Substitutions in an antibody Fv against a RelE/StbE family toxin

The target is a type II toxin-antitoxin system mRNA interferase toxin of the RelE/StbE family, from Methanobacterium.

Target sequence: MTFFLDVSDEAKHRLRKLKKKDPELTKRILKKFDLIIKNPYHYEVLKGDLHDARKAPVGDKYRIIFDIHEDEKSVIILLFGHRKDIYTKNELFKAFQKSKKRR

Starting Fv, numbered sequentially along each chain: VH: EVKLVESGGGLVQPGGSRKLSCAASGFTLNDYNMAWVRQAPGKGPEWVAFINEFFDNKYYADTVTGRFTISRENAKNTLYLEMSSLRSEDTAMYYCARVLDRNSDDDEREYWGQGTSVTVSS VL: DVVMTQTPLSLPVSLGDQASISCRSSQSLLSSSGEMRLHWYLQKPGQSPKLLIYKLSNRASGVPDRFSGSGSGTDFTLKISRVEAEDLGVYFCSQNLQGMQTFGGGTKLEIK

Modelled complex:
Amino acid sequence: MTFFLDVSDEAKHRLRKLKKKDPELTKRILKKFDLIIKNPYHYEVLKGDLHDARKAPVGDKYRIIFDIHEDEKSVIILLFGHRKDIYTKNELFKAFQKSKKRR
Amino acid sequence: EVKLVESGGGLVQPGGSRKLSCAASGFTLNDYNMAWVRQAPGKGPEWVAFINEFFDNKYYADTVTGRFTISRENAKNTLYLEMSSLRSEDTAMYYCARVLDRNSDDDEREYWGQGTSVTVSS
Amino acid sequence: DVVMTQTPLSLPVSLGDQASISCRSSQSLLSSSGEMRLHWYLQKPGQSPKLLIYKLSNRASGVPDRFSGSGSGTDFTLKISRVEAEDLGVYFCSQNLQGMQTFGGGTKLEIK
């Protein structure tokens, strides 16, 4: 079953900028969104401050961070970025906190 | 000013086809979640097709799956609904809508067109 | 699929009365972010539906304070403290918690 796709405000802002600067990377990221919603549990669970969120690779250098909302049958894309700096971005933690506000 | 104008409705025989259009102005259609919503006489609205703002991620009601196709043409800022194998129960007013984004903190606005009527009758 | 059930089907009133419309969902509408994803629409004759109340109790822009929404879990109520002529029409509840949005069957608010 395909999950419903949601995208955080933080990720939307990044996507809109990226569409102008690197259309090909944008295509690869959006293609990965489609794969994620078809089998989100396939992807690695994060630990620590982002626990229970998951990551999906886009090539060697990029990561998509997302959360699964079981009750809603949805996936929310929290943020995407380069693997070396995505985990330190305030935008990611802001999106994650909003995703986890309930419970 | 945000506007949505539907066209392409009319009378159609059962088994026939119809393509509805929705011209958007005042905003870039590709930046928003969009839906086709129908309302049969005396009934509640029914979302029949939905398209996500970021790619051609599309969802359909079970009642229309395999028969209806939502698409958009970004160059014309236009949303489409292609309908085939039409049945009498598809008779309704068809609205194009820019719908709530359930993940936006303050998205309180929806915009609906005035609708285009589709009547499926022998 | 989340099923929305409204009662009553028709609600005859006199102007100035309080009106109360009920809506039930087949499952909780509380989201993972803590929001109740229950909305109300008013459809006046010859018009498309218009958002009235969003996320349980928030009035959309321009909606008078005589309208209030409340509820919990699966049981929701729209109240109109003093019905005016402009309030007549068909009211729909809806959910956007899961999948595509679904609507109740409607409650027609009409003059006795």

All structures and binding outcomes here are computational estimates, and none has been measured.

Mutant 1. With light Ser32Trp, the binder likely ranks below the starting design, which remains the template. In CDR-L1, the serine hydroxyl hydrogen-bonds to target Glu72, and its backbone pairs with that of target Arg102. Tryptophan lies against target Ser99 and Arg102 but gives up both bonds, apparently a poor exchange.

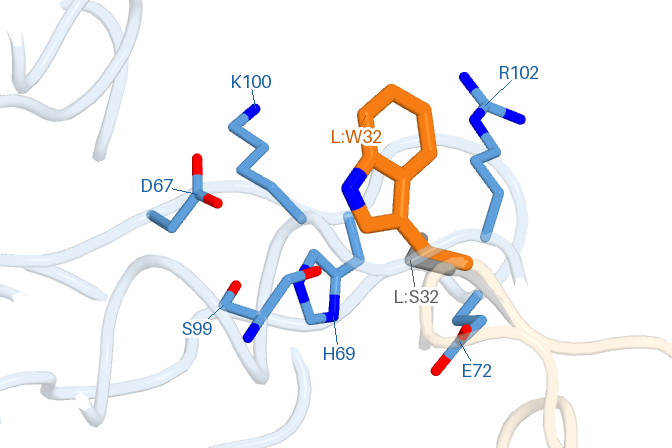
Light Ser32Trp near target His69, Glu72 and Arg102, with the old side chain gray, the new one orange and target residues blue. The close-ups each come from a single predicted structure, whose polar contacts are dashed; only those that persist from model to model count as bonds in the text.

Mutant 2. The model suggests that light Ser33Asp lowers affinity. The serine only grazes the target's lysine-rich tail, whereas aspartate settles against target Lys101 and Arg102. However, neighboring light Ser32 loses its contacts with target His69 and Glu72, which may outweigh the gain. The template stands.

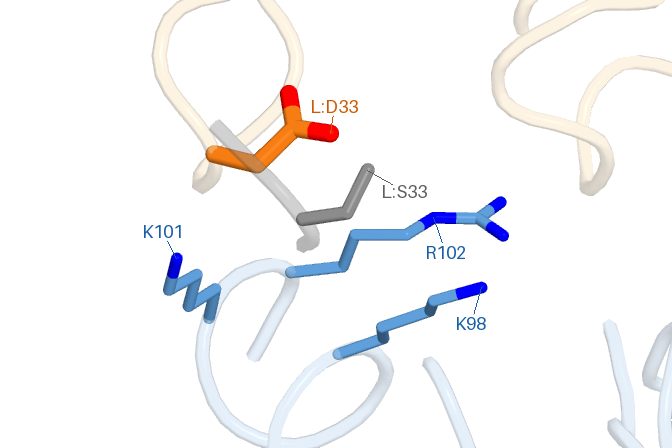
Light Ser33Asp beside target Lys98, Lys101 and Arg102.

Mutant 3. Heavy Asp105Ser with light Leu30Lys makes predicted binding essentially no different, and neither is kept. Removing the CDR-H3 aspartate relieves a like-charge approach to target Asp9 but sacrifices a salt bridge to target Lys98, so the effects may cancel. Light position 30 also loses its backbone hydrogen bond to target Arg102.

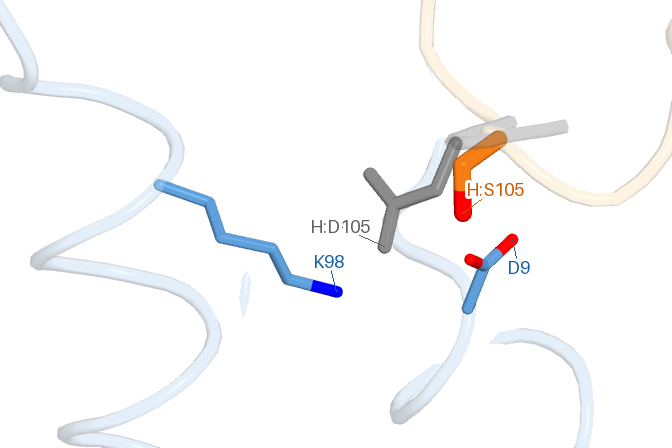
Heavy Asp105Ser with target Asp9 and Lys98.

Mutant 4. Judged against the template, the heavy Phe55Ser mutant has a firmer predicted hold and takes its place. This CDR-H2 phenylalanine rests on target Leu5, Leu30 and Phe33. Serine instead hydrogen-bonds to target Asp34, as does the backbone of heavy Asp56, while heavy Phe54 takes over the contacts with target Leu30 and Phe33. The loop seems to gain polar anchors while still covering much of the hydrophobic patch.

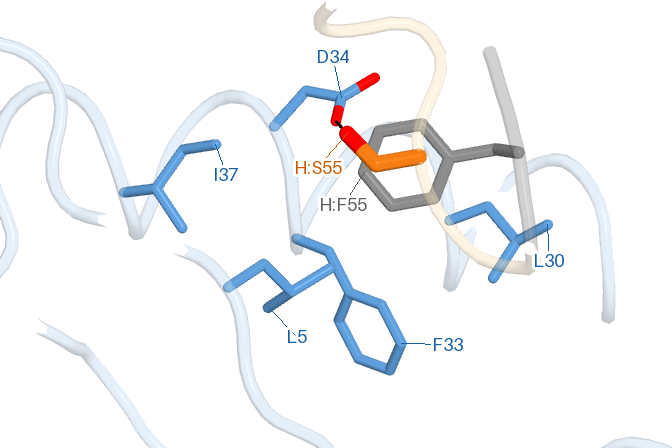
Heavy Phe55Ser among target Leu5, Leu30, Phe33 and Asp34.

Mutant 5. Light Ser32Asp may render the binder far less potent than the template, and is discarded. The side-chain hydrogen bond to target Glu72 disappears, and a carboxylate now sits close to target Asp71 and Glu72. Repulsion in place of a hydrogen-bond donor is the likely cause.

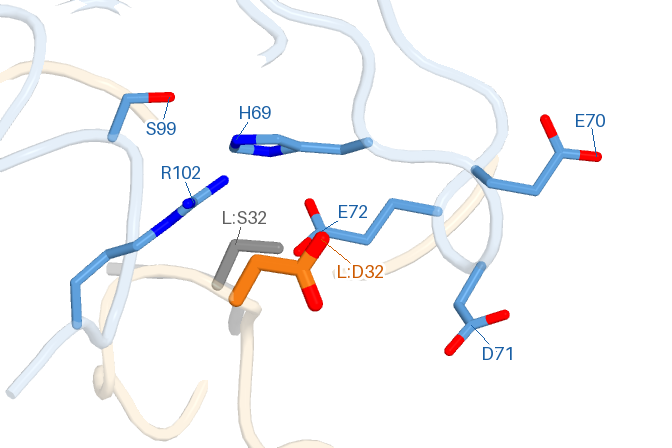
Light Ser32Asp near target His69, Asp71 and Glu72.

Mutant 6. With heavy Asp106Glu and Arg109Asp plus light Ser31Ala and Ser33Asn, the binder likely ranks alongside the template, which is retained. Heavy Glu106 reaches target His13 with a hydrogen bond but also approaches the like-charged target Asp9, perhaps offsetting the benefit. Light Asn33 meets target Ser99, light Ala31 stays marginal, and heavy position 109 remains out of contact.

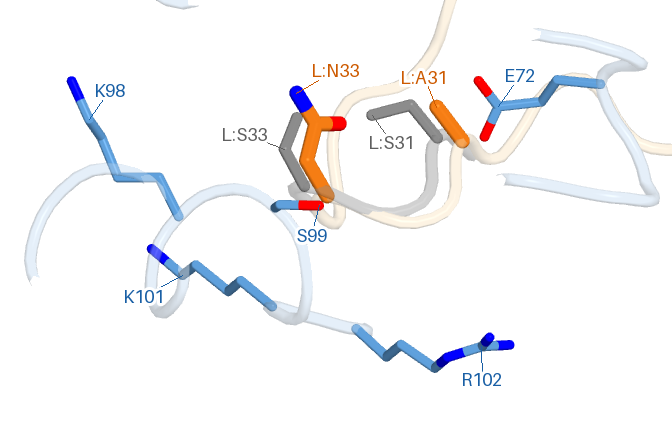
Light Ser31Ala and Ser33Asn near target Glu72, Ser99 and Arg102.

Mutant 7. The model suggests that heavy Leu29Ile and Glu108Gln, combined with light Ser31Ala and Ser33Asn, raise affinity, and all four enter the template. Neither heavy position contacts the target steadily, and the light pair only brushes target Glu72 and the tail, before and after. Light Gln98 gains a contact with target Lys73, but the contacts do not really explain the improvement.

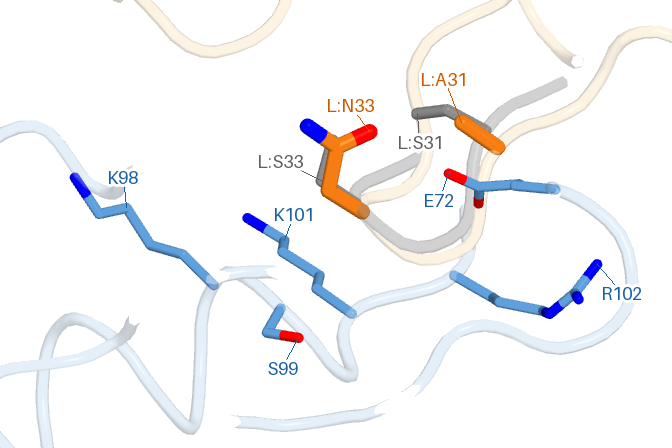
Light Ser31Ala and Ser33Asn with target Glu72, Lys98, Ser99 and Lys101.

Mutant 8. Heavy Phe54Trp with heavy Asp106Glu makes predicted binding stronger, and both are carried forward. Tryptophan keeps the phenylalanine's contacts with target Val7, Lys12, Leu15, Leu30 and Phe33, and extends to target Arg16 and Lys19. A broad indole suits a hydrophobic pocket rimmed by long basic side chains. Heavy position 106 meanwhile withdraws from target Asp9, so either substitution could contribute.

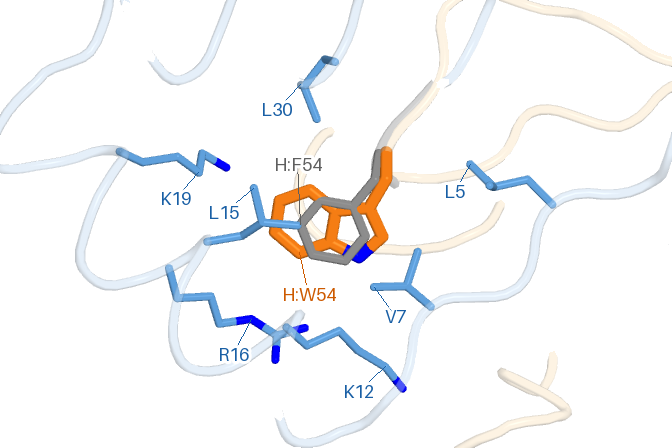
Heavy Phe54Trp among target Val7, Lys12, Leu15, Arg16, Lys19 and Leu30.

Mutant 9. Judged against the template, the heavy Asn103Ser mutant's modelled hold is neither firmer nor looser. Both residues lie against target Asp6 and hydrogen-bond to the backbone of target Val7, and serine bonds to target Lys12 through its side chain instead of its backbone. Either small polar residue seems adequate, and asparagine stays.

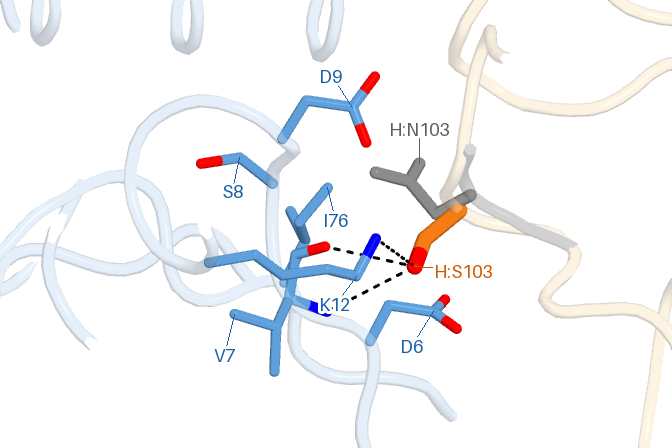
Heavy Asn103Ser with target Asp6, Val7 and Lys12.

Mutant 10. Heavy Asp31Asn, Tyr59Asn and Asp105Ala, together with light Ser32His, may render the binder less potent, and are dropped. The heavy substitutions remove, respectively, a salt bridge to target Lys19, a hydrogen bond to the target Phe3 backbone and a salt bridge to target Lys98. Light His32 hydrogen-bonds to target His69 and Glu72 but loses the backbone pairing with target Arg102. No single loss can be assigned the blame.

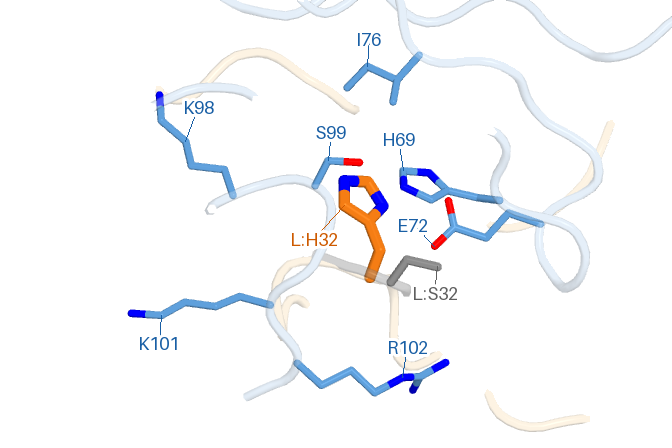
Light Ser32His near target His69, Glu72, Ser99 and Arg102.

Mutant 11. With heavy Glu53Ile, Arg102Asp and Ser104Ala plus light Gly34Arg, the binder likely ranks far below the template, which stands. The complex cannot be modelled reliably, so the new contacts are unknown. In the template, heavy Glu53 and Arg102 form salt bridges with target Arg16 and Asp6, respectively, while the other two positions are peripheral. Removing both bridges and placing an acid opposite target Asp6 could plausibly undo the fit.

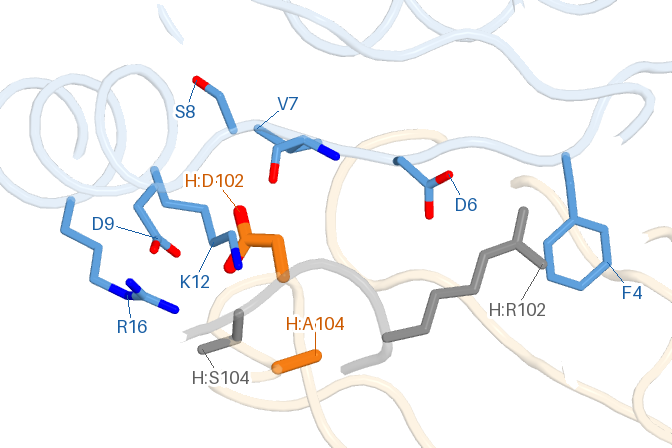
Heavy Arg102Asp and Ser104Ala, overlaid on the template's pose, near target Asp6, Asp9 and Lys12.

Mutant 12. The model suggests that heavy Ser55Glu with Tyr59Trp leaves affinity far lower, and the pair is rejected. Glutamate loses the serine's hydrogen bond to target Asp34, an unsuitable partner for another acid. Tryptophan still covers target Phe4 but loses the tyrosine's bond to the target Phe3 backbone. Heavy Trp54 also slips off target Arg16 and Phe33, suggesting a wider disturbance of CDR-H2.

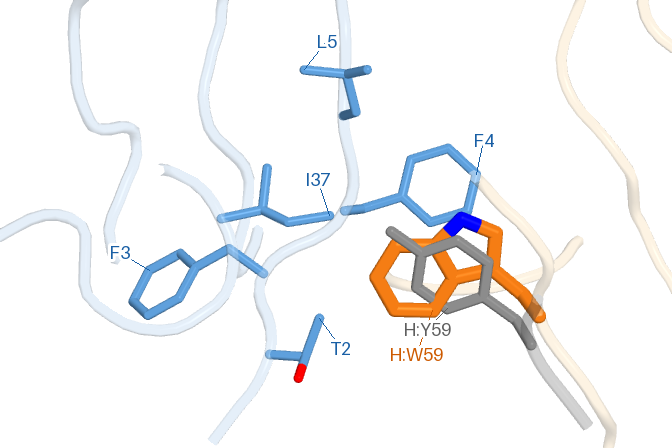
Heavy Tyr59Trp beside target Phe3, Phe4 and Leu5.

Mutant 13. Heavy Arg102Ser makes predicted binding much weaker, so arginine is retained. It lies along target Asp6 and forms a salt bridge with it, whereas the short, neutral serine makes no lasting contact. Heavy Phe50 also leaves target Phe4. This single substitution points to the arginine as an anchor, and could account for much of the loss in mutant 11.

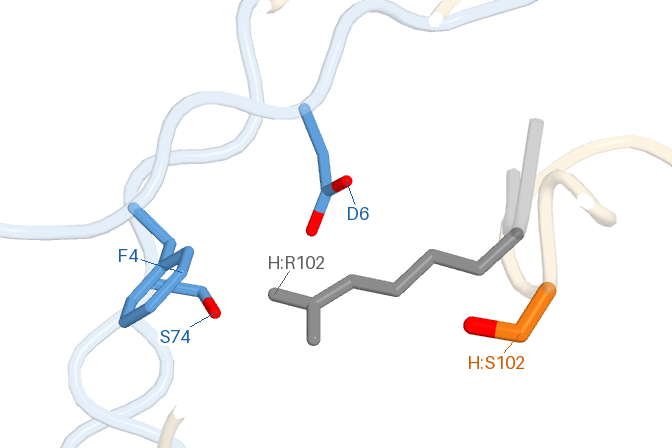
Heavy Arg102Ser with target Phe4, Asp6 and Ser74.

Mutant 14. Judged against the template, the heavy Ser55Tyr mutant has about the same predicted hold, and serine stays. Tyrosine trades the hydrogen bond to target Asp34 for packing against target Leu30, Lys31 and Asp34, and heavy Asn57 supplies a replacement bond. Heavy Trp54 gains target Leu5 but loses Arg16 and Phe33. Position 55 thus seems to tolerate bulk when its neighbors compensate.

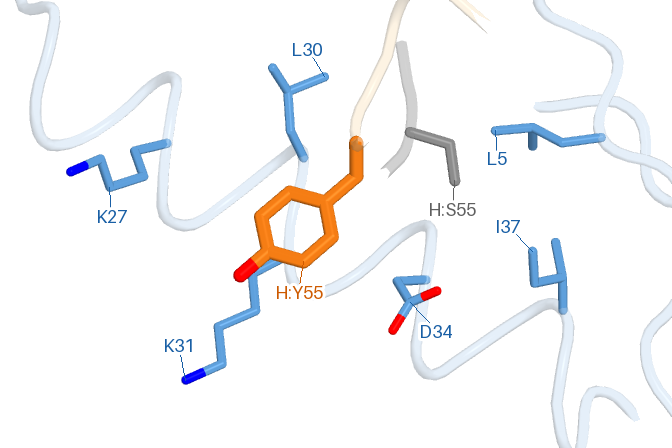
Heavy Ser55Tyr near target Leu30, Lys31 and Asp34.

Mutant 15. Heavy Asn57Arg with Tyr59Asp may render the binder far less potent, and neither is adopted. Arginine keeps the asparagine's contact with target Ile37 and adds hydrogen bonds to the backbone of target Thr2 and Phe3. Aspartate, however, gives up the tyrosine's hydrogen bond and most of its contact with target Phe4, which light Met100 also leaves. Uncovering that aromatic ring is a plausible cause, though the substitutions are not tested separately.

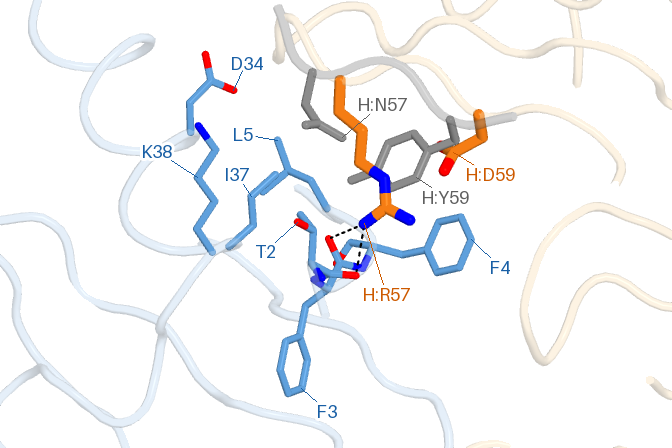
Heavy Asn57Arg and Tyr59Asp with target Thr2, Phe3, Phe4 and Ile37.

Mutant 16. With heavy Trp54Tyr, the binder likely ranks far below the template, so tryptophan stays. Tyrosine retains target Val7, Lys12 and Leu15 but loses Arg16, Lys19, Leu30 and Phe33. Since phenylalanine can reach the last two, the hydroxyl may be unwelcome in this hydrophobic pocket, besides the smaller ring covering less than the indole.

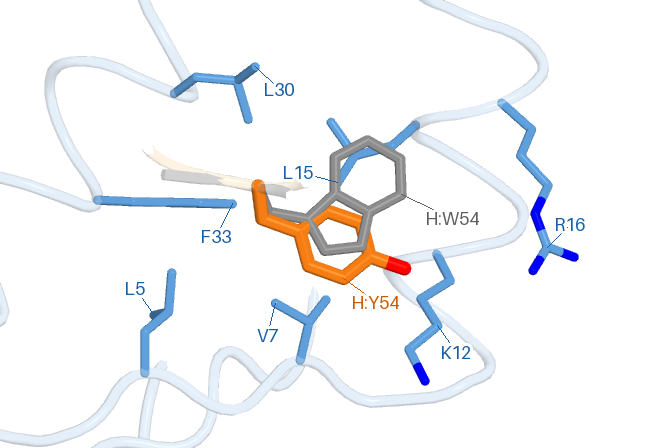
Heavy Trp54Tyr among target Val7, Leu15, Leu30 and Phe33.

Mutant 17. The model suggests that heavy Asn57Pro with light Gly99Pro lowers affinity sharply, and the template is unchanged. Heavy Pro57 adds target Thr2 to the existing Ile37 contact, and light Pro99 meets target Phe4, which glycine only skims. Yet heavy Ser55 loses its bond to target Asp34, heavy Phe50 leaves target Phe4, and heavy Arg102 no longer packs against target Asp6. The rigid prolines may distort their loops.

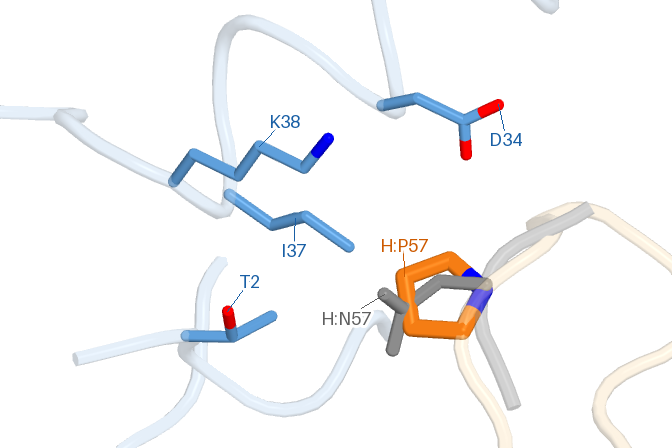
Heavy Asn57Pro near target Thr2, Asp34 and Ile37.

The best design is mutant 8, predicted to bind far better than the starting Fv, with a confidently modelled interface. It carries heavy Leu29Ile, Phe54Trp, Phe55Ser, Asp106Glu and Glu108Gln, and light Ser31Ala and Ser33Asn.

Final sequence: VH: EVKLVESGGGLVQPGGSRKLSCAASGFTINDYNMAWVRQAPGKGPEWVAFINEWSDNKYYADTVTGRFTISRENAKNTLYLEMSSLRSEDTAMYYCARVLDRNSDEDQREYWGQGTSVTVSS VL: DVVMTQTPLSLPVSLGDQASISCRSSQSLLASNGEMRLHWYLQKPGQSPKLLIYKLSNRASGVPDRFSGSGSGTDFTLKISRVEAEDLGVYFCSQNLQGMQTFGGGTKLEIK

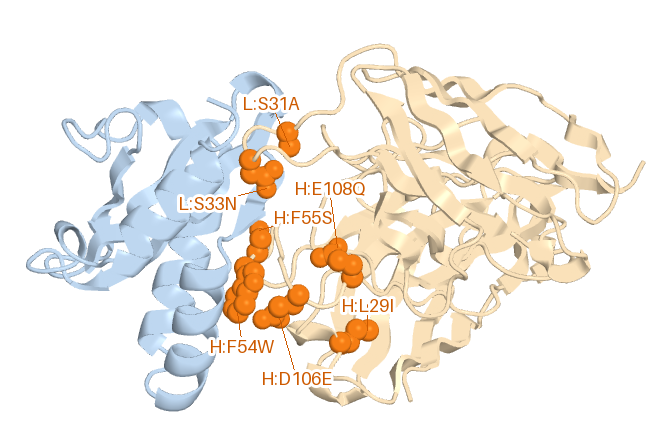
The final complex, with the target pale blue, the binder pale orange and side chains that differ from the start as orange spheres.

For this target, the predictions favor tryptophan at heavy 54, filling the pocket around target Val7, Leu15, Leu30 and Phe33, with serine or tyrosine at heavy 55 beside target Asp34. They favor arginine at heavy 102 against target Asp6, a small polar residue at heavy 103, and serine at light 32 for target Glu72. Tyrosine at heavy 59, covering target Phe4 and bonding to the adjacent backbone, also appears worth keeping, as do the acids facing target Arg16 and Lys19, although these are only changed in combination.

The predictions disfavor tyrosine at heavy 54, loss of the heavy 102 arginine, tryptophan or aspartate at light 32, and aspartate at light 33. Less certainly, they argue against an acid at heavy 55 and prolines at heavy 57 and light 99. Added contacts repeatedly fail to help when established hydrogen bonds are lost along the way.